# Fitting a Nanobody to a Loop-Rich Surface of a Bacterial Protein

The surface covered here is mostly loops, with a few helical residues at its edge. It belongs to a cytoplasmic protein from Bacteria, and the binder is a nanobody, a single antibody domain that reaches its target mainly through three loops, CDR1 to CDR3. Structures and verdicts on binding alike were computed; none was measured in an assay.

Target sequence: MINHFEEAHRFSRFNRKSLESDSTCGCFYCIEIYHPEKIDDWADEDENTAICPYCGIDSVIGESSGYPITKEFLKSMHEVWF

Starting nanobody: QVQLQESGGGLVQPGGSLRLSCAASGSPISRYVNGWYRQVPGKERELVATITTSGKTIFADSARGRFTISRGNAKNTVYLQMNNLKPEDTAVYYCWSLKTSYPYEITWGQGTQVTVSS

A model of the two together, with the target as the first chain:
Amino acid sequence: MINHFEEAHRFSRFNRKSLESDSTCGCFYCIEIYHPEKIDDWADEDENTAICPYCGIDSVIGESSGYPITKEFLKSMHEVWF
Amino acid sequence: QVQLQESGGGLVQPGGSLRLSCAASGSPISRYVNGWYRQVPGKERELVATITTSGKTIFADSARGRFTISRGNAKNTVYLQMNNLKPEDTAVYYCWSLKTSYPYEITWGQGTQVTVSS
């Protein structure tokens, strides 16, 4: 059985290209929700993984993941991963 | 696994400065997100400052303009310079470190008391 909160994590890595087409993303560490244009720092050698501009952690997912970008969903992800 | 030890807390007058240090051992901190939280008794821990794996710094509104965060990779240490301290900055300050990428590992220090007395 797929746990949506566990599965959603894969969309937090190497997500620069998909985030460029999104209008909404959120951080599942600090639970801030914002437009991807706020992202001004990128992790990894290729700079392809978003870093949350509010807490500095590479825990950002966008609406293109297919998962709801809501405080409730992000908080549930937080409990699974942190 | 990384271990963290804070130092530099203490009692300071309003308007004064303190420099907190967070010495890491066990792993190089360059692969980690590092930062400082603070906690007033009865309240939730609040983020004060973060330094990312790329070296970018992020501050809570309450710290912006007064605090700076830096990393000394050769000494494997994270620093928080706190200037123009106010009584509302009184708290236990915890350094923390987060290994990026799954599996996430969060390590907290034991905390160091900062007291700003009027």
């Amino acid at each position: 059985m797929i746990n949506h909160f566990e599965e959603a994590h894969r969309f937090s890595r190497f997500n620069r290209k998909s985030l460029e087409s999104d209008s909404t993303c959120g951080c599942f560490y600090c639970i801030e929700i914002y437009h991807p244009e706020k992202i001004d720092d990128w992790a990894d050698e290729d700079e392809n993984t978003a870093i949350c501009p509010y807490c500095g952690i590479d825990s950002v997912i966008g609406e293109s993941s297919g998962y709801p970008i809501t405080k409730e969903f992000l908080k549930s992800m937080h409990e699974v991963w942190f | 696994q990384v271990q963290l030890q804070e130092s530099g807390g203490g009692l300071v007058q309003p308007g004064g400065s303190l420099r907190l240090s967070c010495a890491a051992s066990g792993s190089p901190i360059s692969r980690y997100v590092n930062g400082w939280y603070r906690q007033v008794p009865g309240k939730e821990r609040e983020l004060v400052a973060t330094i990312t794996t790329s070296g970018k710094t992020i501050f809570a509104d309450s710290a912006r303009g007064r605090f700076t965060i830096s990393r000394g990779n050769a000494k494997n240490t994270v620093y928080l310079q706190m200037n123009n301290l106010k009584p509302e900055d009184t708290a236990v300050y915890y350094c923390w470190s987060l290994k990026t990428s799954y599996p996430y590992e969060i390590t907290w220090g034991q905390g160091t008391q900062v007291t700003v007395s009027s």

Residues are numbered sequentially along each chain as shown, not by an antibody scheme.

The target's site mixes greasy and charged features. I57, Y54, F28, Y29, W81 and F82 offer nonpolar or aromatic surface, while D40, D41 and D58 carry negative charge and R13 positive charge.

In the starting model, binder CDR2 faces the acidic side: T52 and S54 hydrogen-bond to target D41, K56 forms a salt bridge with D40, and I58 packs against Y54. Binder V33, in CDR1, rests on target G56. In CDR3, W96 and L98 cover target I57, T100 meets D58, and Y102 and Y104 pack around H9 and W81. Framework residue Y37 hydrogen-bonds to target Y29. Each variant below is compared with the running best, which at first is this starting design.

## S54N/Y104W

This variant edited CDR2 and the far part of CDR3 together. Predicted affinity was essentially unchanged, so the starting design remained the running best. Binder N54 kept the hydrogen bond to target D41 and added one to the backbone of W42. W104 gave up Y104's hydrogen bond to H9 but packed more widely, reaching F28 and S59, and hydrogen-bonded to D58. T52 lost its bond to D41, which may have offset some of the gain.

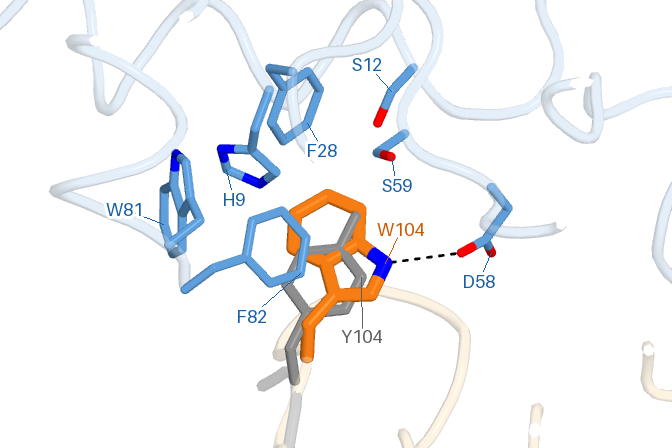
The S54N/Y104W variant at position 104, with the old side chain in gray, the new one in orange and target residues including H9, D58, W81 and F82 in blue. Here and below, any dashes link polar atoms that lie close in one sampled model; the discussion ignores those that don't recur across predictions.

## V33K/Y104F

Here a CDR1 valine became lysine and the CDR3 tyrosine became phenylalanine. Predicted binding was reduced, and the starting design was kept. V33 had packed on target G56, and Y104 had combined aromatic packing with hydrogen bonds to H9 and the backbone of D58. The variant's pose was too uncertain to read new contacts. Phenylalanine keeps the ring but cannot make the side-chain hydrogen bonds, a plausible part of the loss; the lysine may also have contributed.

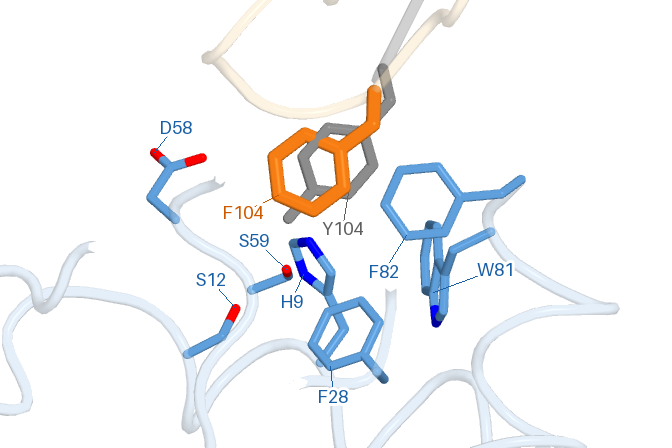
Y104F in the V33K/Y104F variant, beside target residues including H9, D58, W81 and F82.

## V33T/T50S

Both edits lay where the binder meets target C55 and G56. The pair was predicted to destabilize the complex, and the running best did not change. V33 had packed on G56, while T50 made only slight contact with C55 and G56. No reliable placement emerged for the new residues. Threonine is close to valine in size but more polar, which may suit this contact less well, though the two edits cannot be separated.

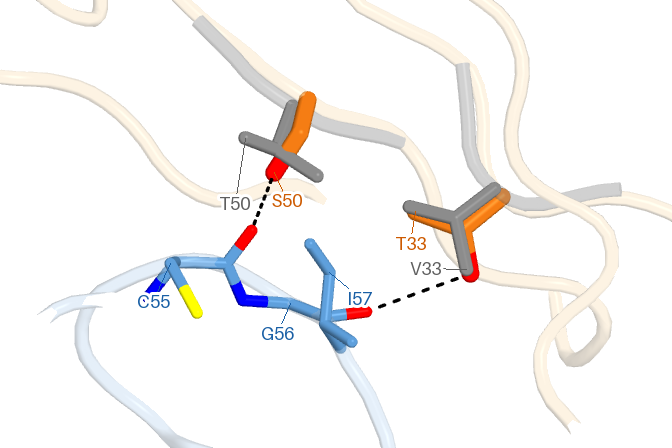
V33T and T50S near target C55, G56 and I57.

## T100S/I106P

These edits changed two CDR3 positions. Predicted affinity stayed about level, so the starting design was retained. S100 touched target I57 and D58 only lightly, where T100 had packed on D58. P106 had no lasting contact, but I106 had made little of its own with Y29 and F82. Elsewhere V33 gained packing on I57, while T52 and Y104 each lost a hydrogen bond. These mixed changes are at least consistent with a level result.

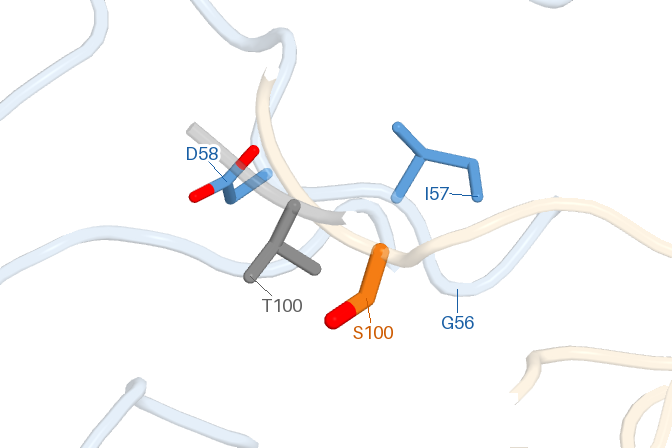
T100S in the T100S/I106P variant, near target G56, I57 and D58.

## T100S/S101D

Neighboring CDR3 residues were edited, one of them to an acid. Predicted binding was unchanged, and the running best stood. S100 again only grazed target D58, and D101 placed a negative charge near that same negative residue. I58 lost its packing on Y54, and Y104 its hydrogen bond to the backbone of D58. Like charges should repel, so the contacts do not explain why the prediction held level.

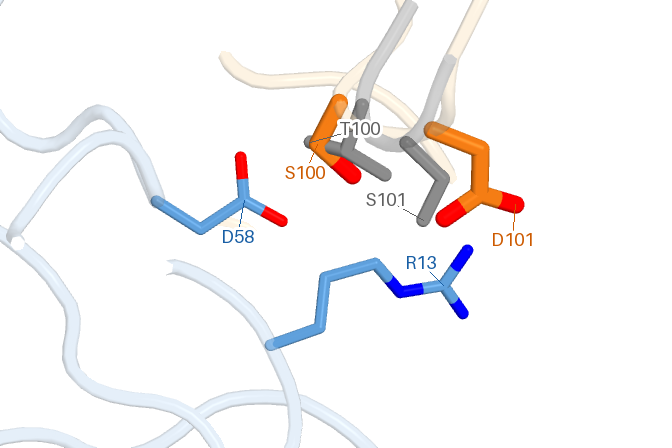
T100S and S101D beside target R13 and D58.

## V33L/S101T

This variant enlarged the CDR1 valine and a small CDR3 serine. It was expected to reduce affinity, leaving the starting design in place. V33 had packed on target G56, and S101 had lightly touched D58; neither replacement could be placed with confidence. Leucine is as nonpolar as valine but larger, so crowding is one possible reason. The added bulk at 101 is another.

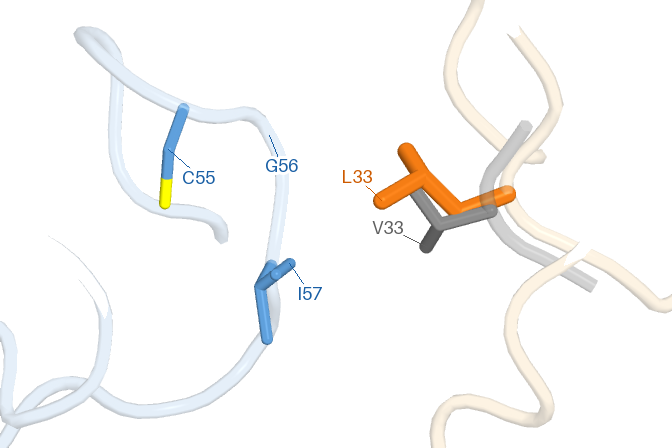
V33L in the V33L/S101T variant, near target C55, G56 and I57.

## T52S/I58P

Two CDR2 residues were edited. Predicted affinity did not move appreciably, and the running best was unaltered. S52 retained the hydrogen bond to target D41 but not T52's packing on G56. P58 packed on P53 as well as Y54. V33 gained contact with I57, while K56 lost its salt bridge with D40. Proline, like isoleucine, is nonpolar, which may be why this patch accepted it.

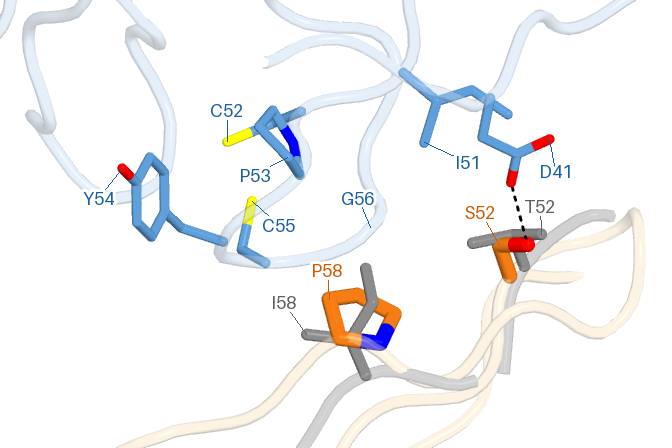
T52S and I58P near target residues including D41, P53, Y54 and G56.

## L98F/Y104R

One CDR3 edit brought in a larger aromatic and the other replaced an aromatic with a positive charge. Predicted binding was reduced, so the starting design carried on. L98 had packed on target I57, and Y104 on H9, W81 and F82. The new arrangement could not be modelled dependably. Arginine cannot replace tyrosine's aromatic ring, which may matter beside W81 and F82, but the effect of L98F is not isolated.

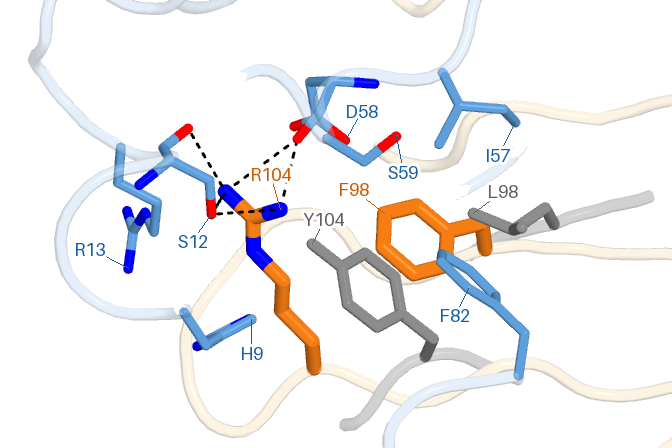
L98F and Y104R near target residues including H9, I57, D58 and F82.

## P103G

This single edit replaced a CDR3 proline that had no lasting contact with the target. Predicted affinity was unchanged, and the running best remained as before. G103 brushed W81, T100 gained a hydrogen bond to target D58, and Y102 lost its packing on W81. With little contact at 103 before or after, a small effect is unsurprising.

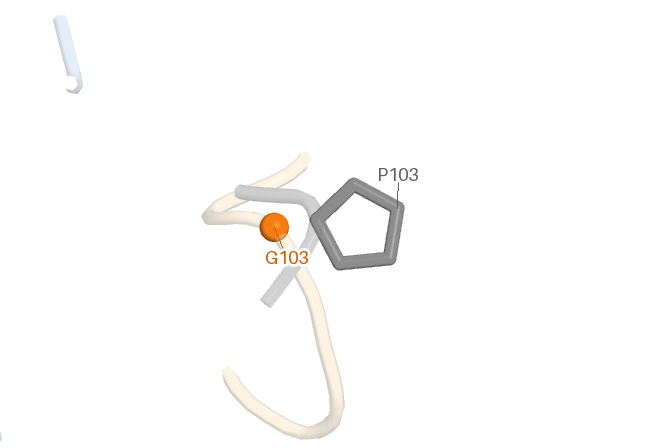
P103G, with no target residue close enough to be drawn.

## I58V/L98H

A CDR2 isoleucine was shortened and a CDR3 leucine became histidine. The variant was predicted to destabilize the complex, and the starting design was kept. I58 had packed on target Y54 and L98 on I57, but no trustworthy pose showed what replaced those contacts. Histidine is more polar than leucine, a likely poorer match for I57; the shorter valine may also have cost packing.

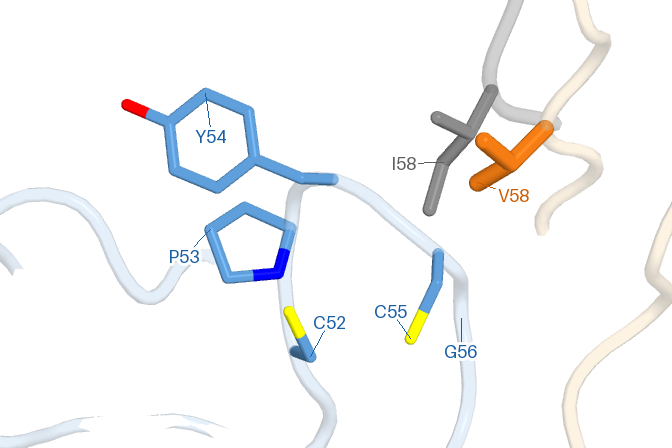
I58V in the I58V/L98H variant, near target residues including P53, Y54 and C55.

## T50S/Y104T

This pair trimmed a CDR2 threonine and replaced the CDR3 tyrosine with threonine. Predicted affinity was lower, so the running best was unchanged. T50 had touched target C55 and G56 only slightly, whereas Y104 had packed on H9, W81 and F82. The variant's contacts could not be resolved. Threonine has no aromatic ring, and that loss may explain much of the result, although T50S was present too.

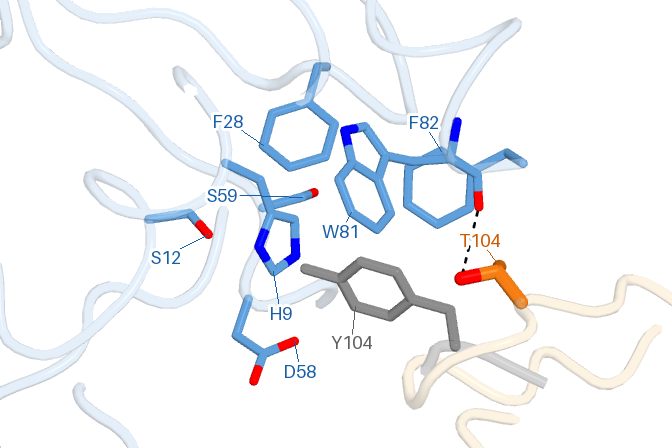
Y104T in the T50S/Y104T variant, near target residues including H9, D58, W81 and F82.

## S101G/Y104W

A CDR3 serine became glycine while Y104 became tryptophan. Predicted binding was improved, and this variant became the running best. G101 made a backbone hydrogen bond to target D58, where S101 had only touched it. W104 packed on H9, F28, W81 and F82 and hydrogen-bonded to D58. Tryptophan's broad ring suits an aromatic patch, but the improvement belongs to the pair.

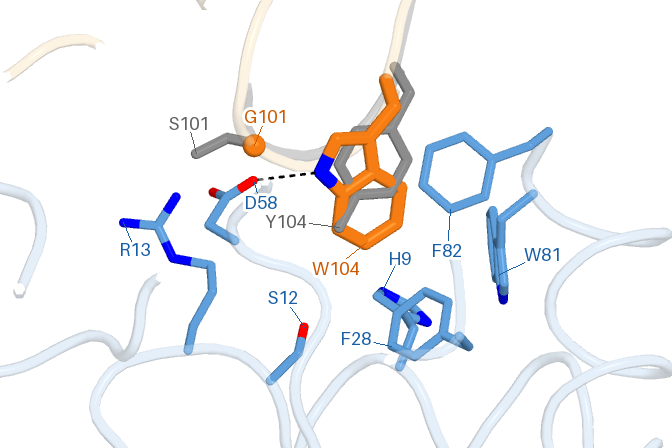
S101G and Y104W near target residues including F28, D58, W81 and F82.

## V33S/I58F

Against the new running best, this variant replaced the CDR1 valine with serine and the CDR2 isoleucine with phenylalanine. Predicted affinity was far lower, and S101G/Y104W was retained. V33 had packed on target G56 and I57, and I58 on P53, Y54 and C55. No dependable pose was found. Serine removes nonpolar surface and phenylalanine adds bulk; either or both could be responsible.

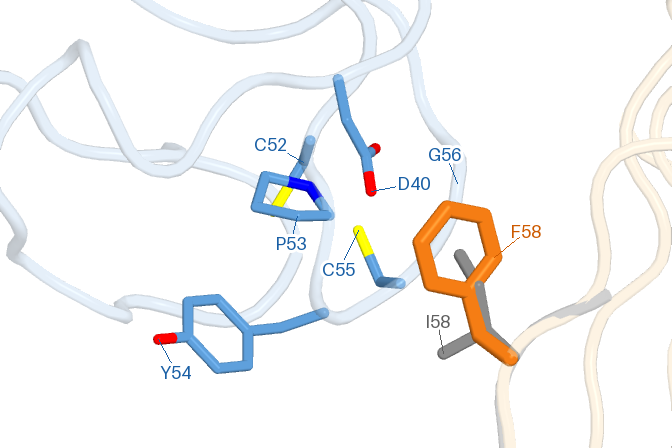
I58F from the V33S/I58F variant, laid onto the earlier design's pose near target residues including P53, Y54 and C55.

## T52P/T100K

These edits put proline in CDR2 and lysine in CDR3. Predicted binding was reduced, and the running best was not replaced. P52 packed on target I51 and G56 but lost T52's hydrogen bond to D41. K100 formed a salt bridge with D58, yet sat near the positively charged R13. G101 and W104 both lost their hydrogen bonds to D58. Those losses may have outweighed the new salt bridge.

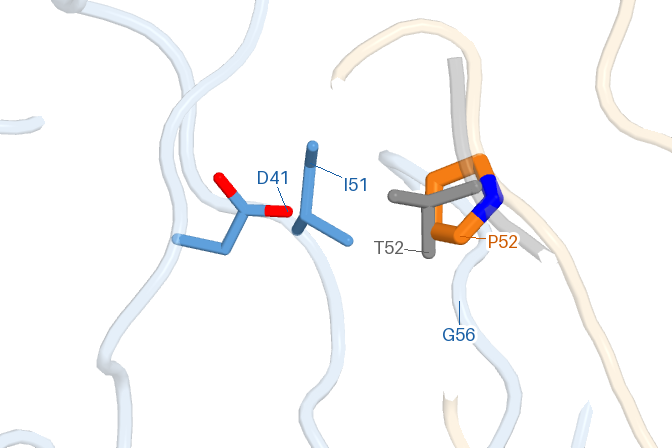
T52P in the T52P/T100K variant, near target D41, I51 and G56.

## I106E

This single edit replaced a nonpolar residue near the end of CDR3 with an acid. It was predicted to stabilize the complex, and the result became the running best. I106 had packed on target Y29 and F82; E106 packed on Y29 and hydrogen-bonded to it. Y37, L47 and T50 lost contacts with Y29 or C55. The new polar contact with Y29 may have more than compensated.

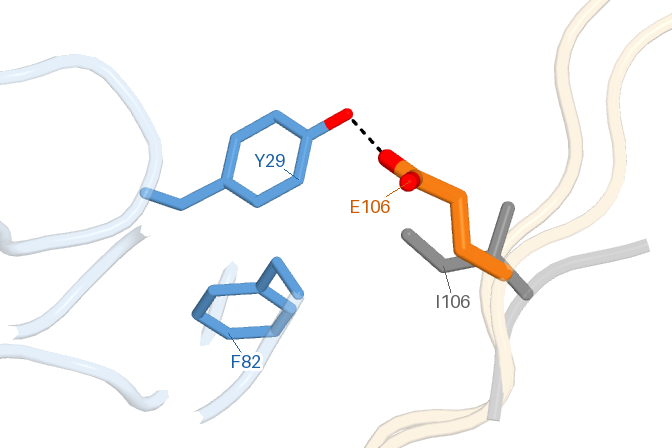
I106E beside target Y29 and F82.

## G101N/E106Y

Two CDR3 positions were edited, with tyrosine now at 106. Predicted affinity was lower, so the I106E design stayed in front. N101 preserved the backbone hydrogen bond to target D58. Y106 moved its contacts to F82, packing there and hydrogen-bonding to its backbone, while Y37, L47 and T50 regained contacts with Y29 or C55. Losing E106's bond to Y29 may matter, but the contacts do not clearly account for the decline.

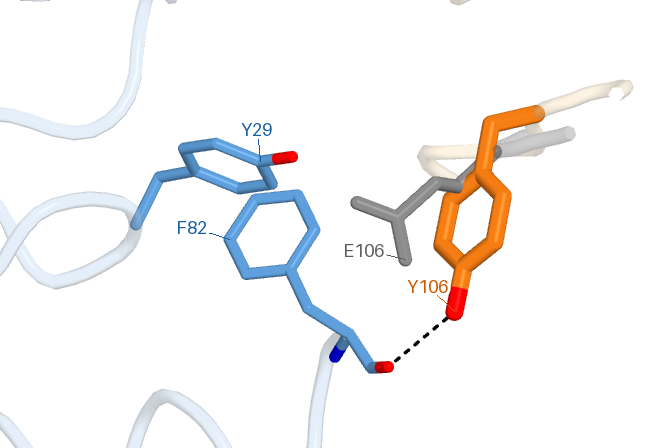
E106Y in the G101N/E106Y variant, near target Y29 and F82.

## E106A

This edit cut the glutamate back to alanine. Predicted binding was reduced, and E106 was kept. A106 held no lasting contact with the target, so both the hydrogen bond to Y29 and the packing there disappeared. Y37 and T50 regained hydrogen bonds, while L98 lost its packing on Y29. Because nothing else was edited, the result supports a useful role for the glutamate side chain.

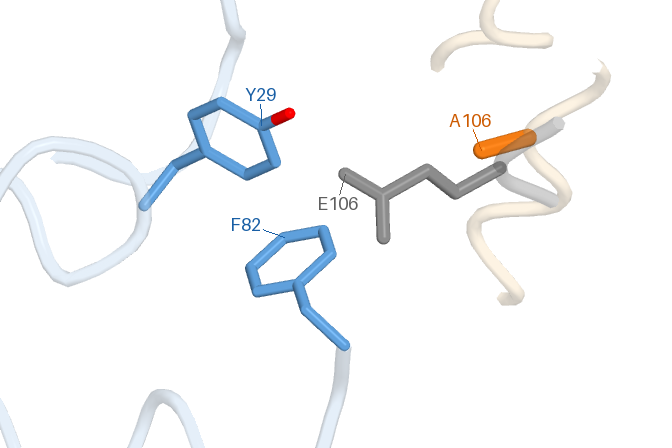
E106A beside target Y29 and F82.

## S54N/L98V

S54N returned, now paired with a shorter nonpolar residue in CDR3. Predicted affinity was higher, and the variant became the running best. N54 packed on target D41, hydrogen-bonded to it and also bonded to the backbone of W42; S54 had only brushed D41. V98 kept its packing on I57 but gave up Y29 and F82. The polar gains of N54 may have helped, though neither edit was tested alone.

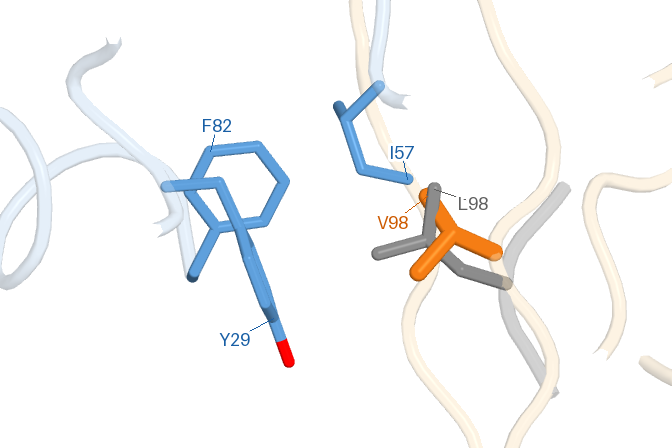
L98V in the S54N/L98V variant, near target Y29, I57 and F82.

## T100S/Y102R

This CDR3 pair kept a small hydroxyl residue at 100 and replaced an aromatic at 102 with arginine. It was expected to enhance affinity and became the running best. S100 hydrogen-bonded to target D58. R102 still packed on H9 and W81, formed a salt bridge with D58, and hydrogen-bonded to S12 and to the backbones of S12 and D58. It also lay near R13, whose like charge is unfavorable. The attraction to D58 may have outweighed that cost.

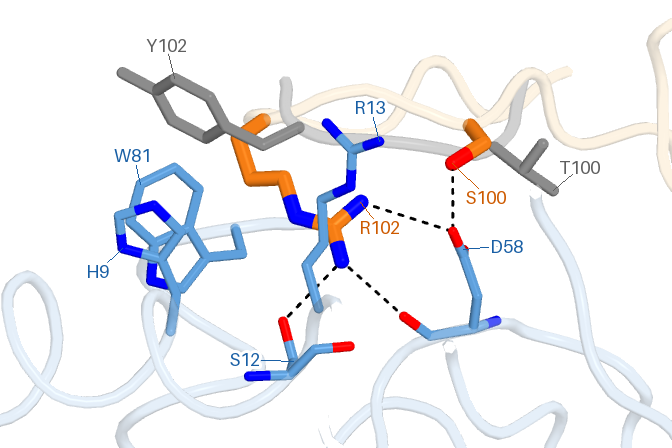
T100S and Y102R near target H9, S12, R13, D58 and W81.

## The final design

The overall best was the design carrying S54N, L98V, T100S, S101G, Y102R, Y104W and I106E. Its predicted affinity was far higher than the starting design's, and its interface was modelled with confidence.

Final nanobody: QVQLQESGGGLVQPGGSLRLSCAASGSPISRYVNGWYRQVPGKERELVATITTNGKTIFADSARGRFTISRGNAKNTVYLQMNNLKPEDTAVYYCWSVKSGRPWEETWGQGTQVTVSS

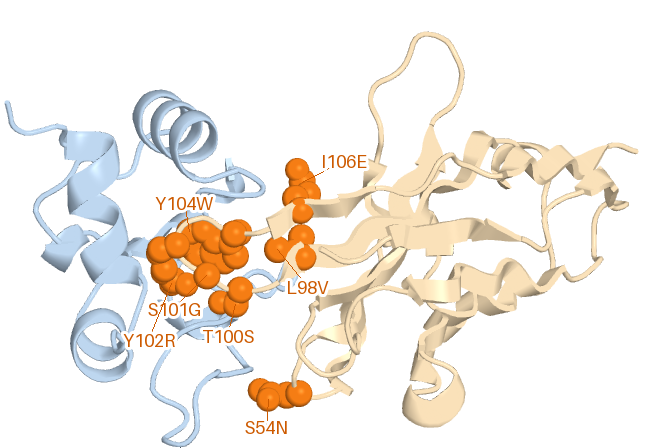
The whole final complex, with the target in pale blue, the binder in pale orange and the side chains that differ from the start as orange spheres.

## What this target wants from a binder

The predictions favor a nonpolar core flanked by well-placed polar groups. At binder position 33, they favor valine beside target G56 and I57: lysine, threonine, leucine and serine all appeared in weaker variants, though always with a second edit. At 58, isoleucine packs on P53 and Y54; proline was tolerated, while valine and phenylalanine came in weaker pairs. At 98, leucine or valine suits I57, with phenylalanine and histidine less promising.

Toward target D41, the predictions favor small polar side chains that can hydrogen-bond: threonine or serine at 52, and asparagine at 54, which was neutral in one pair and part of an improvement in another.

Around target D58, W81 and F82, tryptophan at 104 joins aromatic packing to a hydrogen bond. Phenylalanine, arginine and threonine there all accompanied weaker predictions. Serine at 100 and arginine at 102 are favored as a pair, both engaging D58. Positive charge is no general remedy, however, since lysine at 100 came in a weaker variant. Glycine at 101 is favored alongside W104, not proven alone.

The clearest single-position lesson is at 106, where glutamate engages target Y29 and was predicted to be better than both isoleucine and alanine. Overall, the predictions advise against polar or oversized replacements in the nonpolar core, loss of the aromatic at 104, and loss of the glutamate at 106.